# An antibody Fv against an F5/8 type C domain-containing protein

The target was an F5/8 type C domain-containing protein, possibly represented here by a single domain. Its modelled binding site comprised helical segments and nearby loops, with a mixture of hydrophobic and charged side chains.

Target sequence: MTFNWVFSGDDNPALKRTCIDLEYSLRPRIMRFLLSRFDVDADFTNFYFDVNVDKQWVSISDKTPKEYAIKISPDFDQAINGSSFSSVA

Starting Fv: VH: EVQLVQSGAEVKKPGSSVKVSCKASGGTFSNLTLSWVRQAPGQGLEWMGVIITRSGTTNYAQKFQGRVTITADESTSTAYMELSSLRSEDTAVYYCARQLDLISFIGSWGQGTLVTVSS VL: NFMLTQPHSVSESPGKTVTISCTRSSGPSSNFYEQWYQQRPGSAPTTVIYEVDFRRSGVPDRFSGSIDSSSNSASLTISGLKTEDEADYYCQSVDFSEKSLVFGGGTKLTVL

Predicted complex (target, then binder):
């Protein structure tokens, strides 16, 4: 799955560190959600997500094929955006 | 389930290259993300790199950058790993493996290919 | 960059429970992306646990994974130990900054 980072302002070392931190919090969360909807042998390279760094909000990118997007869109916001992206195990 | 079958053992001289094959079955080849992991005798696992077979997009571990080339041939459902400028330290079992994504975990492993580098 | 640290070896008697730790040297402590692989002598590795606590199909339910964010570690627990569980066990995580997979050094499990 591919993240597209959306932000306003300059690309700088602090922004890069924030994106790395968001990768660590979001990628496992999203992968667990996908594995609840798809078999482990599915092609997860079909999933594209837009990560708004300023709002800390994730949306399903229009690059994601509609047949995959429709399977996850009803529950996606609650599962992914329903809690803080800060790491709490 | 995806099954991965690798080419046979090879003996190589220092400074040469080796090309190991990995034939995939039990899935659609163009949907696979395939990686290579090696294990020196008595040592742990070491990730080498990955290919998305559909696009040919690759990512290599920094240690192997410039020496490793990973390719895929959809017509034969086969991926390849070529390691150049071989040294004795490259003696290892080389595994092909299926990753779920370009930067993700491994779902399936091949049987391994022993490559011995000796003068 | 980070490292994954595992105990070099663990041993326990049949029927008992063992826990193998995997400690990450750096990165966010609460966001684990950990997998577990079993390698029997002379064999290829097999995936037993993925995404911390998901069990691969065909893996017995006596294998389980967990995390402890306070110690920046993940664990593989094997209950009801059998002699067939004697193997090397590797944890693995993802270095998103280097876009690479990182393996722990491996743990040899001996069932006495």
């Amino acid at each position: 799955m591919t993240f597209n980072w959306v932000f306003s302002g300059d690309d700088n070392p602090a922004l890069k560190r924030t994106c790395i931190d968001l990768e660590y919090s979001l990628r496992p969360r999203i992968m667990r959600f996908l594995l609840s909807r798809f078999d482990v042998d599915a092609d997860f390279t079909n999933f594209y997500f837009d990560v708004n760094v300023d709002k800390q909000w994730v949306s399903i990118s229009d690059k994601t094929p509609k047949e995959y997007a429709i399977k996850i869109s009803p529950d996606f916001d609650q599962a992914i955006n329903g809690s803080s992206f800060s790491s709490v195990a | 389930e995806v099954q991965l079958v690798q080419s046979g053992a090879e003996v190589k001289k220092p400074g040469s290259s080796v090309k190991v094959s990995c034939k995939a079955s039990g899935g659609t080849f163009s949907n696979l993300t395939l990686s290579w992991v090696r294990q020196a005798p008595g040592q742990g696992l070491e990730w080498m790199g990955v290919i998305i077979t559909r696009s040919g997009t690759t990512n290599y571990a920094q240690k192997f950058q410039g020496r490793v080339t990973i390719t895929a041939d959809e017509s034969t459902s086969t991926a390849y790993m070529e390691l150049s400028s071989l040294r004795s330290e490259d003696t290892a079992v080389y595994y092909c493996a299926r990753q779920l994504d370009l930067i993700s975990f491994i779902g399936s492993w091949g049987q391994g290919t022993l490559v011995t580098v000796s003068s | 960059n980070f490292m994954l640290t595992q105990p070099h070896s663990v041993s326990e008697s049949p029927g008992k429970t063992v826990t193998i730790s995997c400690t990450r040297s750096s990165g966010p402590s609460s966001n684990f992306y950990e997998q577990w692989y079993q390698q029997r002598p002379g064999s290829a590795p097999t995936t037993v646990i993925y995404e911390v606590d998901f069990r691969r199909s065909g893996v017995p339910d006596r294998f389980s994974g967990s995390i402890d964010s306070s110690s920046n570690s993940a664990s593989l627990t094997i209950s009801g130990l059998k002699t067939e569980d004697e193997a090397d066990y590797y944890c693995q995580s993802v270095d998103f900054s280097e876009k690479s997979l990182v393996f722990g050094g491996g743990t040899k499990l001996t069932v006495l």

All structures were computed, and the consequences of each edit were deduced from predicted complexes rather than measured. Each mutant was compared with the parent, meaning the best design up to that point. Heavy and light residues are numbered sequentially along each chain.

## The loops facing the target helix

The first mutant combined heavy Asp101Thr, light Ser30Gly and light Phe96His, and in the prediction these edits seemed to hurt. Heavy Asp101 had formed a salt bridge with target Arg27 and a hydrogen bond to the backbone of target Met1. Light Phe96 had rested against target Glu23, Tyr24 and Arg27, while light Ser30 had only grazed target Ala89. Losing the charge or the hydrophobic ring may have mattered, but the mutant could not be placed reliably, and no single edit could be blamed.

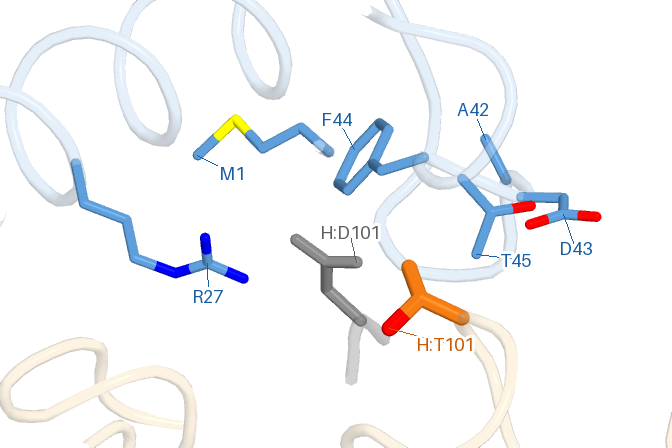
Heavy Asp101Thr, with the old side chain in gray, the new one in orange, and target residues including Met1, Arg27 and Phe44 in blue. In every panel, a dashed line is a polar contact in that particular model; some don't hold up in repeat predictions, and the text doesn't count them.

The light Phe96Tyr mutant was predicted to bind the target far more strongly than the parent. This CDR-L3 residue kept its contacts with target Glu23, Tyr24 and Arg27 and also reached target Pro28. In CDR-H3, heavy Leu100 gained a backbone-to-backbone hydrogen bond with target Phe44, and heavy Phe105 met target Leu35. A ring with a polar tip plausibly suited this partly aromatic, partly charged patch. The mutant became the parent.

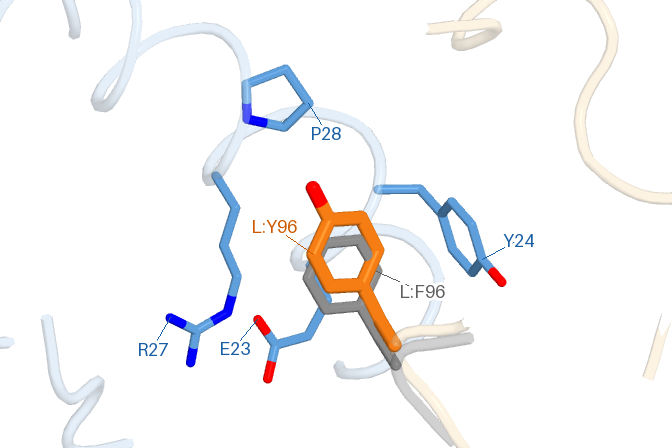
Light Phe96Tyr beside target Glu23, Tyr24, Arg27 and Pro28.

Together, light Tyr33Asp, Phe54Arg and Tyr96Phe were computed to reduce affinity sharply. Light Tyr33 had covered target Pro28 and Arg32, and light Phe54 had lain against target Arg32 and Leu35. No dependable pose emerged. Replacing both rings with charged groups probably removed useful packing, although reverting light Tyr96 could itself have accounted for much of the loss.

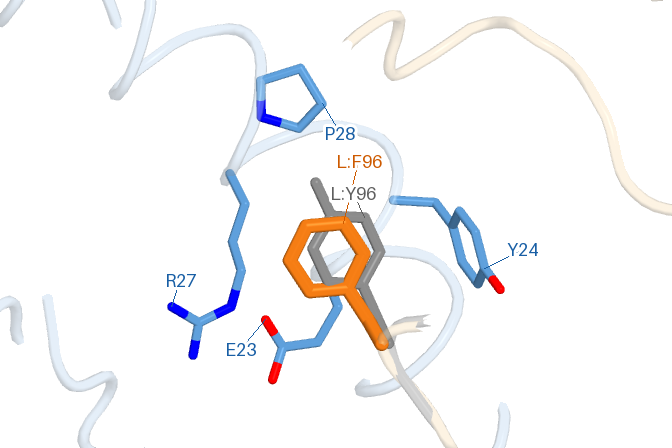
Light Tyr96Phe, superimposed on the parent's pose, with target Glu23, Tyr24, Arg27 and Pro28.

## The acidic loop of the target

The binder was next changed by light Arg56Asn, and predicted binding was impaired. This CDR-L2 arginine had formed a salt bridge with target Asp41 in the starting design, but in the parent it only brushed target Val40 and Asp41. Asparagine made no stable contact. A long, positive side chain near the acidic loop may have helped even without close pairing.

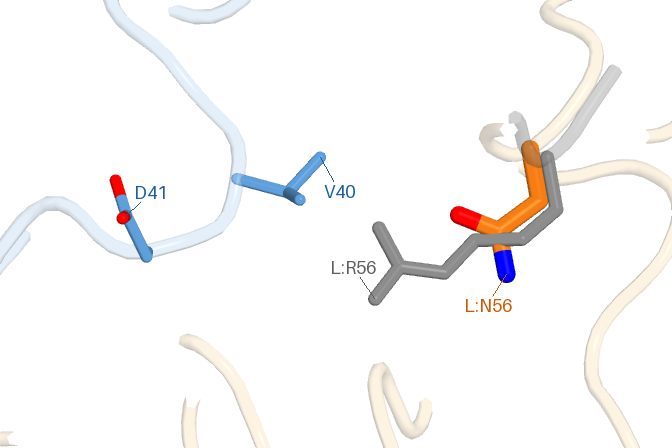
Light Arg56Asn near target Val40 and Asp41.

When heavy Arg54Lys, Ile103Leu and Gly107Leu were introduced, modelled binding became tighter. In CDR-H2, heavy Lys54 preserved the salt bridge to target Asp43, though not the hydrogen bond to target Thr45. In CDR-H3, heavy Leu103 packed against target Arg27, whereas isoleucine had only skimmed target Met31. Heavy Leu107 reached target Val40 from a position that had lacked a steady contact.

Elsewhere, heavy Leu100 gained contact with target Met31, while heavy Arg98 and Leu100 lost their hydrogen bonds to the backbone of target Ala42 and Phe44, respectively. Added hydrophobic packing may have outweighed those losses, but the individual contributions were not separated. All three edits were carried forward.

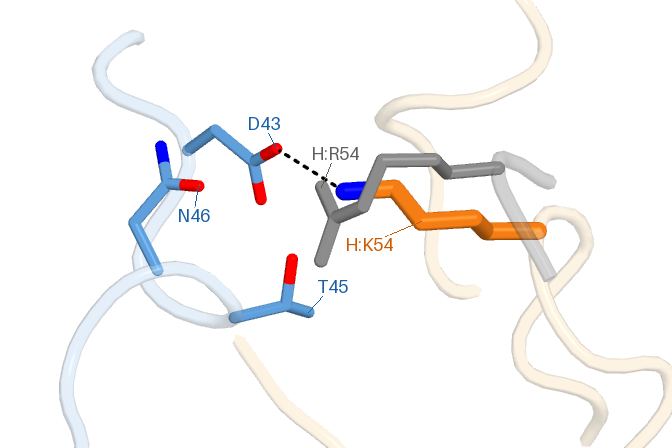
Heavy Arg54Lys with target Asp43, Thr45 and Asn46.

## The surroundings of target Tyr24

For light Pro28Asp, the finding was that predicted binding deteriorated. The CDR-L1 proline had rested on target Tyr24, whereas aspartate had no steady partner. The pose shifted: heavy Asp101 gained a salt bridge with target Arg27, but heavy Lys54 and Arg98 lost theirs with target Asp43 and Asp41. Proline's rigid, nonpolar ring may have helped to position the whole Fv.

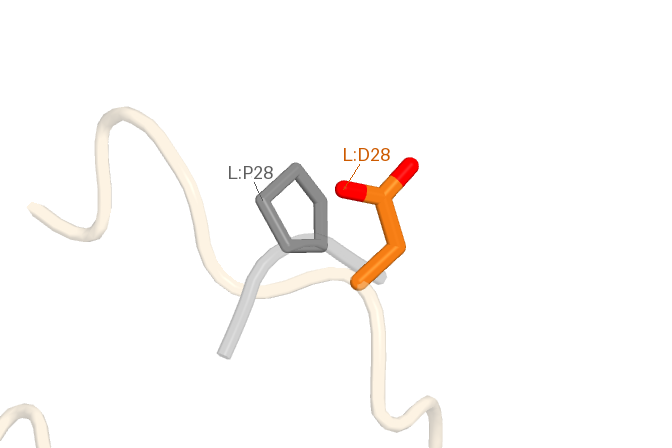
Light Pro28Asp, with the parent superimposed on the new pose and no target residue near enough to be drawn.

The combination of light Asn31Leu, Asp95Ile and Tyr96Trp seemed to hurt predicted binding badly. Light Asn31 and Asp95 had both lightly touched target Tyr24, and neither replacement held a contact. Light Trp96 still met target Glu23 and Tyr24 but no longer Arg27, and in the shifted pose light Phe32 reached target Val88. The larger ring, the loss of two polar side chains, or both could have been responsible.

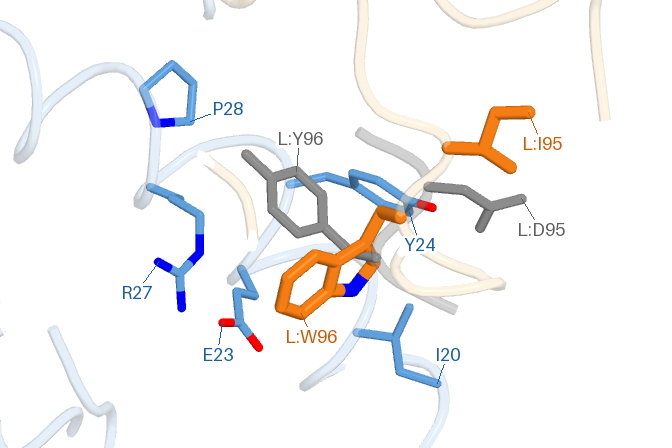
Light Tyr96Trp and Asp95Ile with target Ile20, Glu23, Tyr24, Arg27 and Pro28.

Assessed alone, light Asp95Val was predicted to bind far less strongly than the parent. Both side chains made only marginal contact with target Tyr24. Light Phe2 gained packing against that tyrosine, and light Tyr33 lost its contact with target Arg32. These differences did not readily explain so large an effect, and aspartate may instead have supported the shape of CDR-L3.

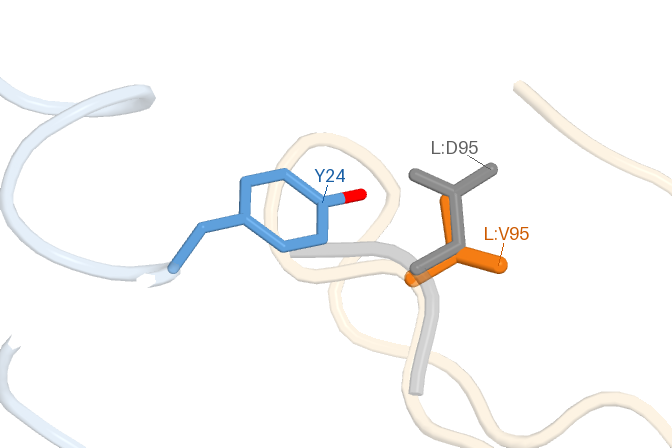
Light Asp95Val beside target Tyr24.

## The region from target Asp41 to Thr45

Heavy Arg98Tyr, made with light Asp53Ile and Asp95Glu, was strongly affinity-reducing in the prediction. Salt bridges disappeared between heavy Arg98 and target Asp41, and between light Asp53 and target Arg32. The Fv adopted a different pose, in which heavy Tyr98 merely grazed target Phe44 and Thr45 and neither new light residue held a contact. The lost charge pairs were a likely cause, although the edit at light Asp95 may also have contributed.

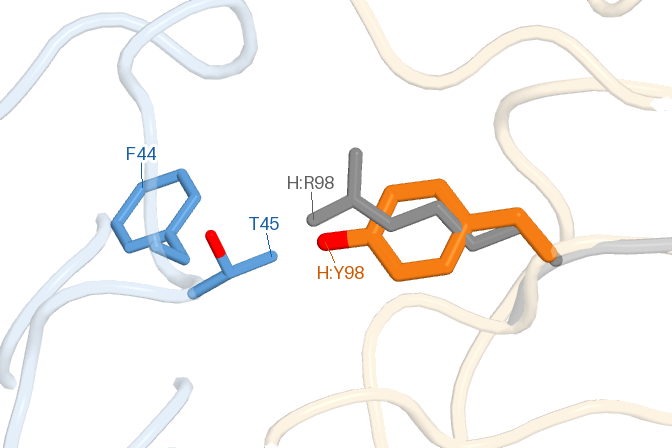
Heavy Arg98Tyr near target Phe44 and Thr45, with the parent superimposed on the new pose.

The binder was then altered by heavy Thr33Val, and a predicted enhancement followed. Both residues sat in CDR-H1 just within reach of target Thr45, so the contacts offered no explanation. Valine keeps threonine's branched shape while exchanging a hydroxyl for a methyl group, which perhaps improved local packing. This mutant became the parent.

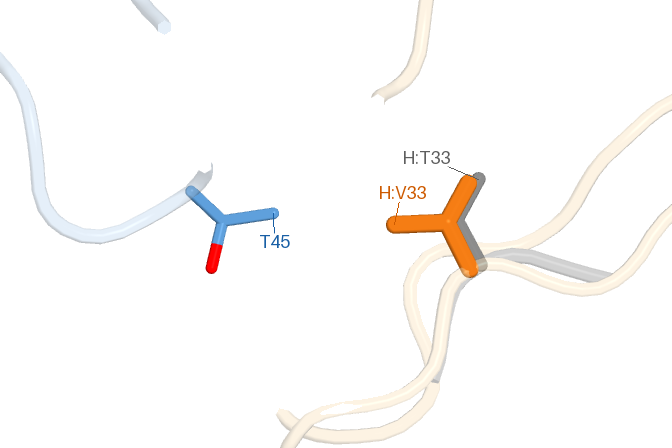
Heavy Thr33Val beside target Thr45.

Introducing heavy Val33His gave much looser modelled binding. Histidine likewise made little contact with target Thr45, but other interactions were lost. Heavy Ile52 no longer packed against target Thr45, nor heavy Asp101 against target Met1, and heavy Arg98 lost its hydrogen bond to the backbone of target Val40. Taken with the threonine result, this suggested a confined position suited to a small, nonpolar side chain.

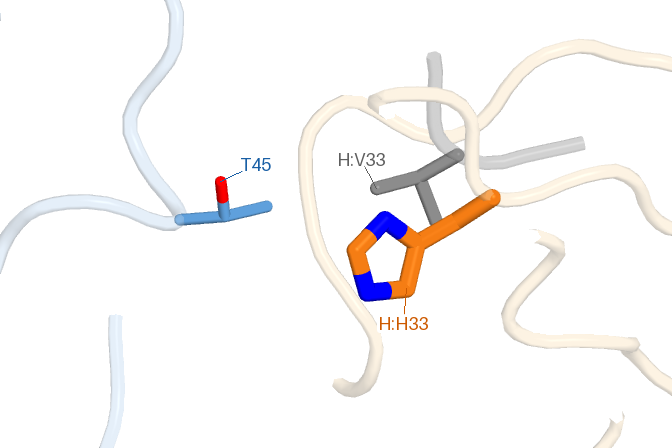
Heavy Val33His beside target Thr45.

## Target Arg32 and the light-chain rim

For light Phe54Tyr, the conclusion was that predicted binding held roughly steady. Either ring lay against target Arg32 and Leu35, so the hydroxyl apparently added little in this part of CDR-L2. The parent kept its phenylalanine.

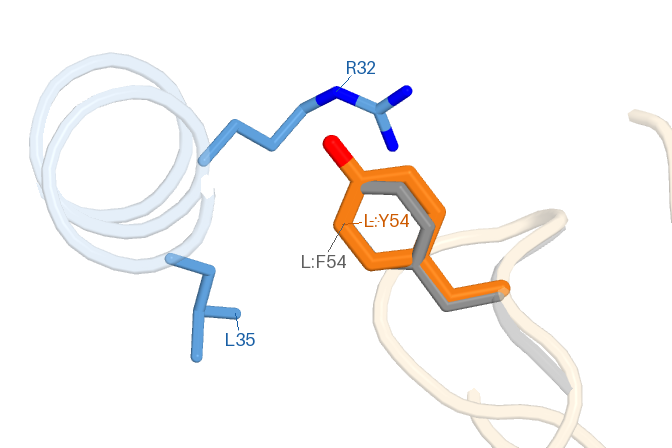
Light Phe54Tyr with target Arg32 and Leu35.

Light Ser30Lys, Asp53Arg and Tyr96Gln together appeared to hurt computed binding. Light Arg53 lost the salt bridge to target Arg32 and now carried the same charge as that former partner. Light Gln96 hydrogen-bonded to the backbone of target Tyr24 but lacked the ring's packing against target Glu23, Tyr24 and Arg27. The pose was different, with light Lys30 brushing target Ala89 where serine had brushed target Tyr24. Both the charge reversal and the missing ring were plausible causes.

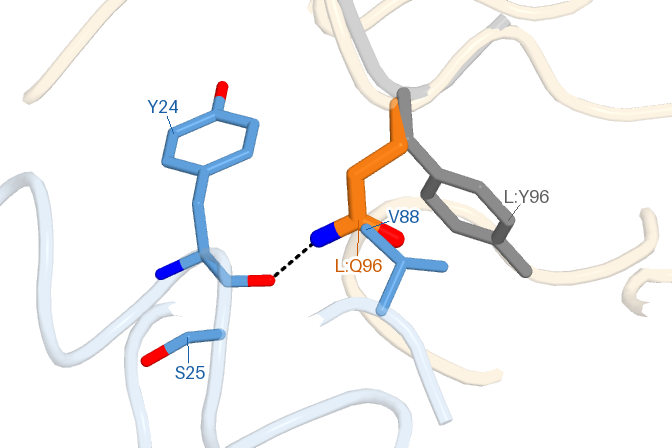
Light Tyr96Gln with target Tyr24, Ser25 and Val88, the parent being superimposed on the new pose.

The light Ser29Thr mutant was expected to bind about as strongly as the parent. The CDR-L1 serine had scarcely reached target Val88, and threonine made no lasting contact, consistent with a peripheral position. The edit was not retained.

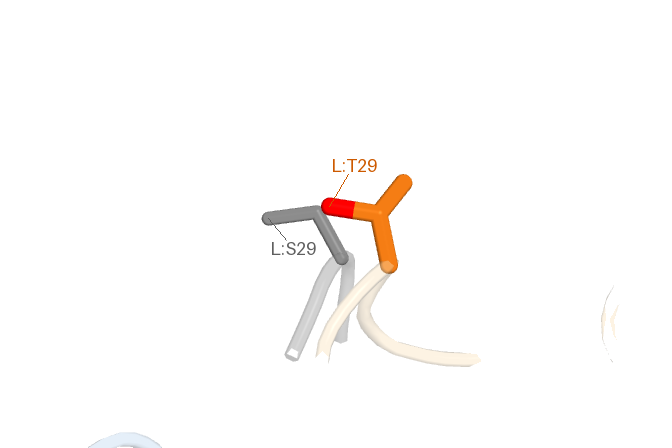
Light Ser29Thr, with no target residue close enough to be shown.

Light Asp53Glu was approximately affinity-neutral in the prediction. Glutamate preserved the salt bridge to target Arg32. Light Tyr50 and Phe54 lost their packing against target Leu35, while heavy Asp101 gained contact with target Met31. Charge seemed to matter more than length at this position, and the parent was kept.

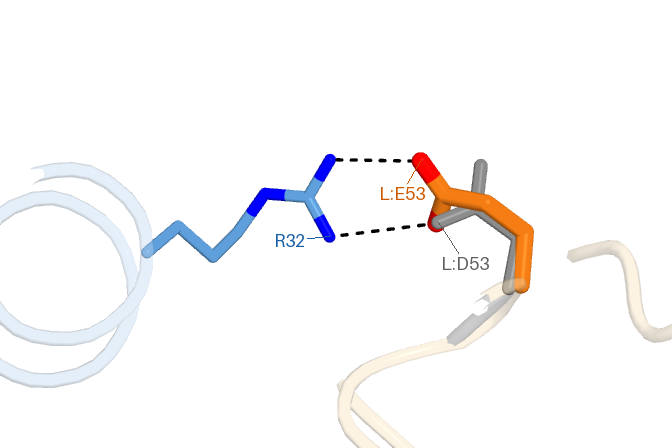
Light Asp53Glu beside target Arg32.

## The interface as a whole

The best design carried light Phe96Tyr and heavy Thr33Val, Arg54Lys, Ile103Leu and Gly107Leu. It was predicted to bind far better than the starting Fv, with a confidently modelled interface.

Final Fv: VH: EVQLVQSGAEVKKPGSSVKVSCKASGGTFSNLVLSWVRQAPGQGLEWMGVIITKSGTTNYAQKFQGRVTITADESTSTAYMELSSLRSEDTAVYYCARQLDLLSFILSWGQGTLVTVSS VL: NFMLTQPHSVSESPGKTVTISCTRSSGPSSNFYEQWYQQRPGSAPTTVIYEVDFRRSGVPDRFSGSIDSSSNSASLTISGLKTEDEADYYCQSVDYSEKSLVFGGGTKLTVL

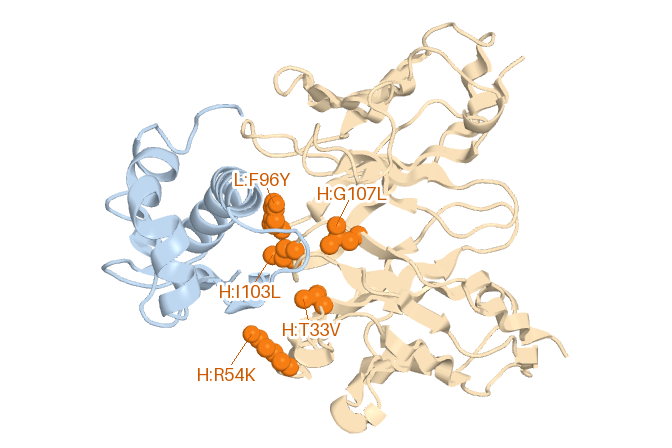
The whole final complex, with the target in pale blue, the binder in pale orange, and side chains that differ from the start as orange spheres.

Along the target helix, the predictions favored rings on the light chain. Tyrosine at light 96 covered target Glu23, Tyr24 and Arg27 and clearly outperformed phenylalanine; histidine, tryptophan and glutamine appeared there only in combinations, all of which fared worse. Light Pro28 lay against target Tyr24, light Tyr33 against target Pro28 and Arg32, and either phenylalanine or tyrosine at light 54 against target Arg32 and Leu35.

They also favored complementary charges around a nonpolar centre. An acid at light 53 paired with target Arg32, heavy Lys54 and Arg98 paired with target Asp43 and Asp41, and arginine was preferred to asparagine at light 56. Heavy Leu100, Leu103, Phe105 and Leu107 together packed against target Arg27, Met31, Leu35, Val40 and Phe44, while heavy Asp101 held the backbone of target Met1.

The predictions argued against removing or reversing these charges, or exchanging the rings for charged side chains. Sparse contact did not make a position safe to change: they strongly preferred aspartate to valine at light 95, and at heavy 33 they favored valine over threonine and especially over the bulkier histidine.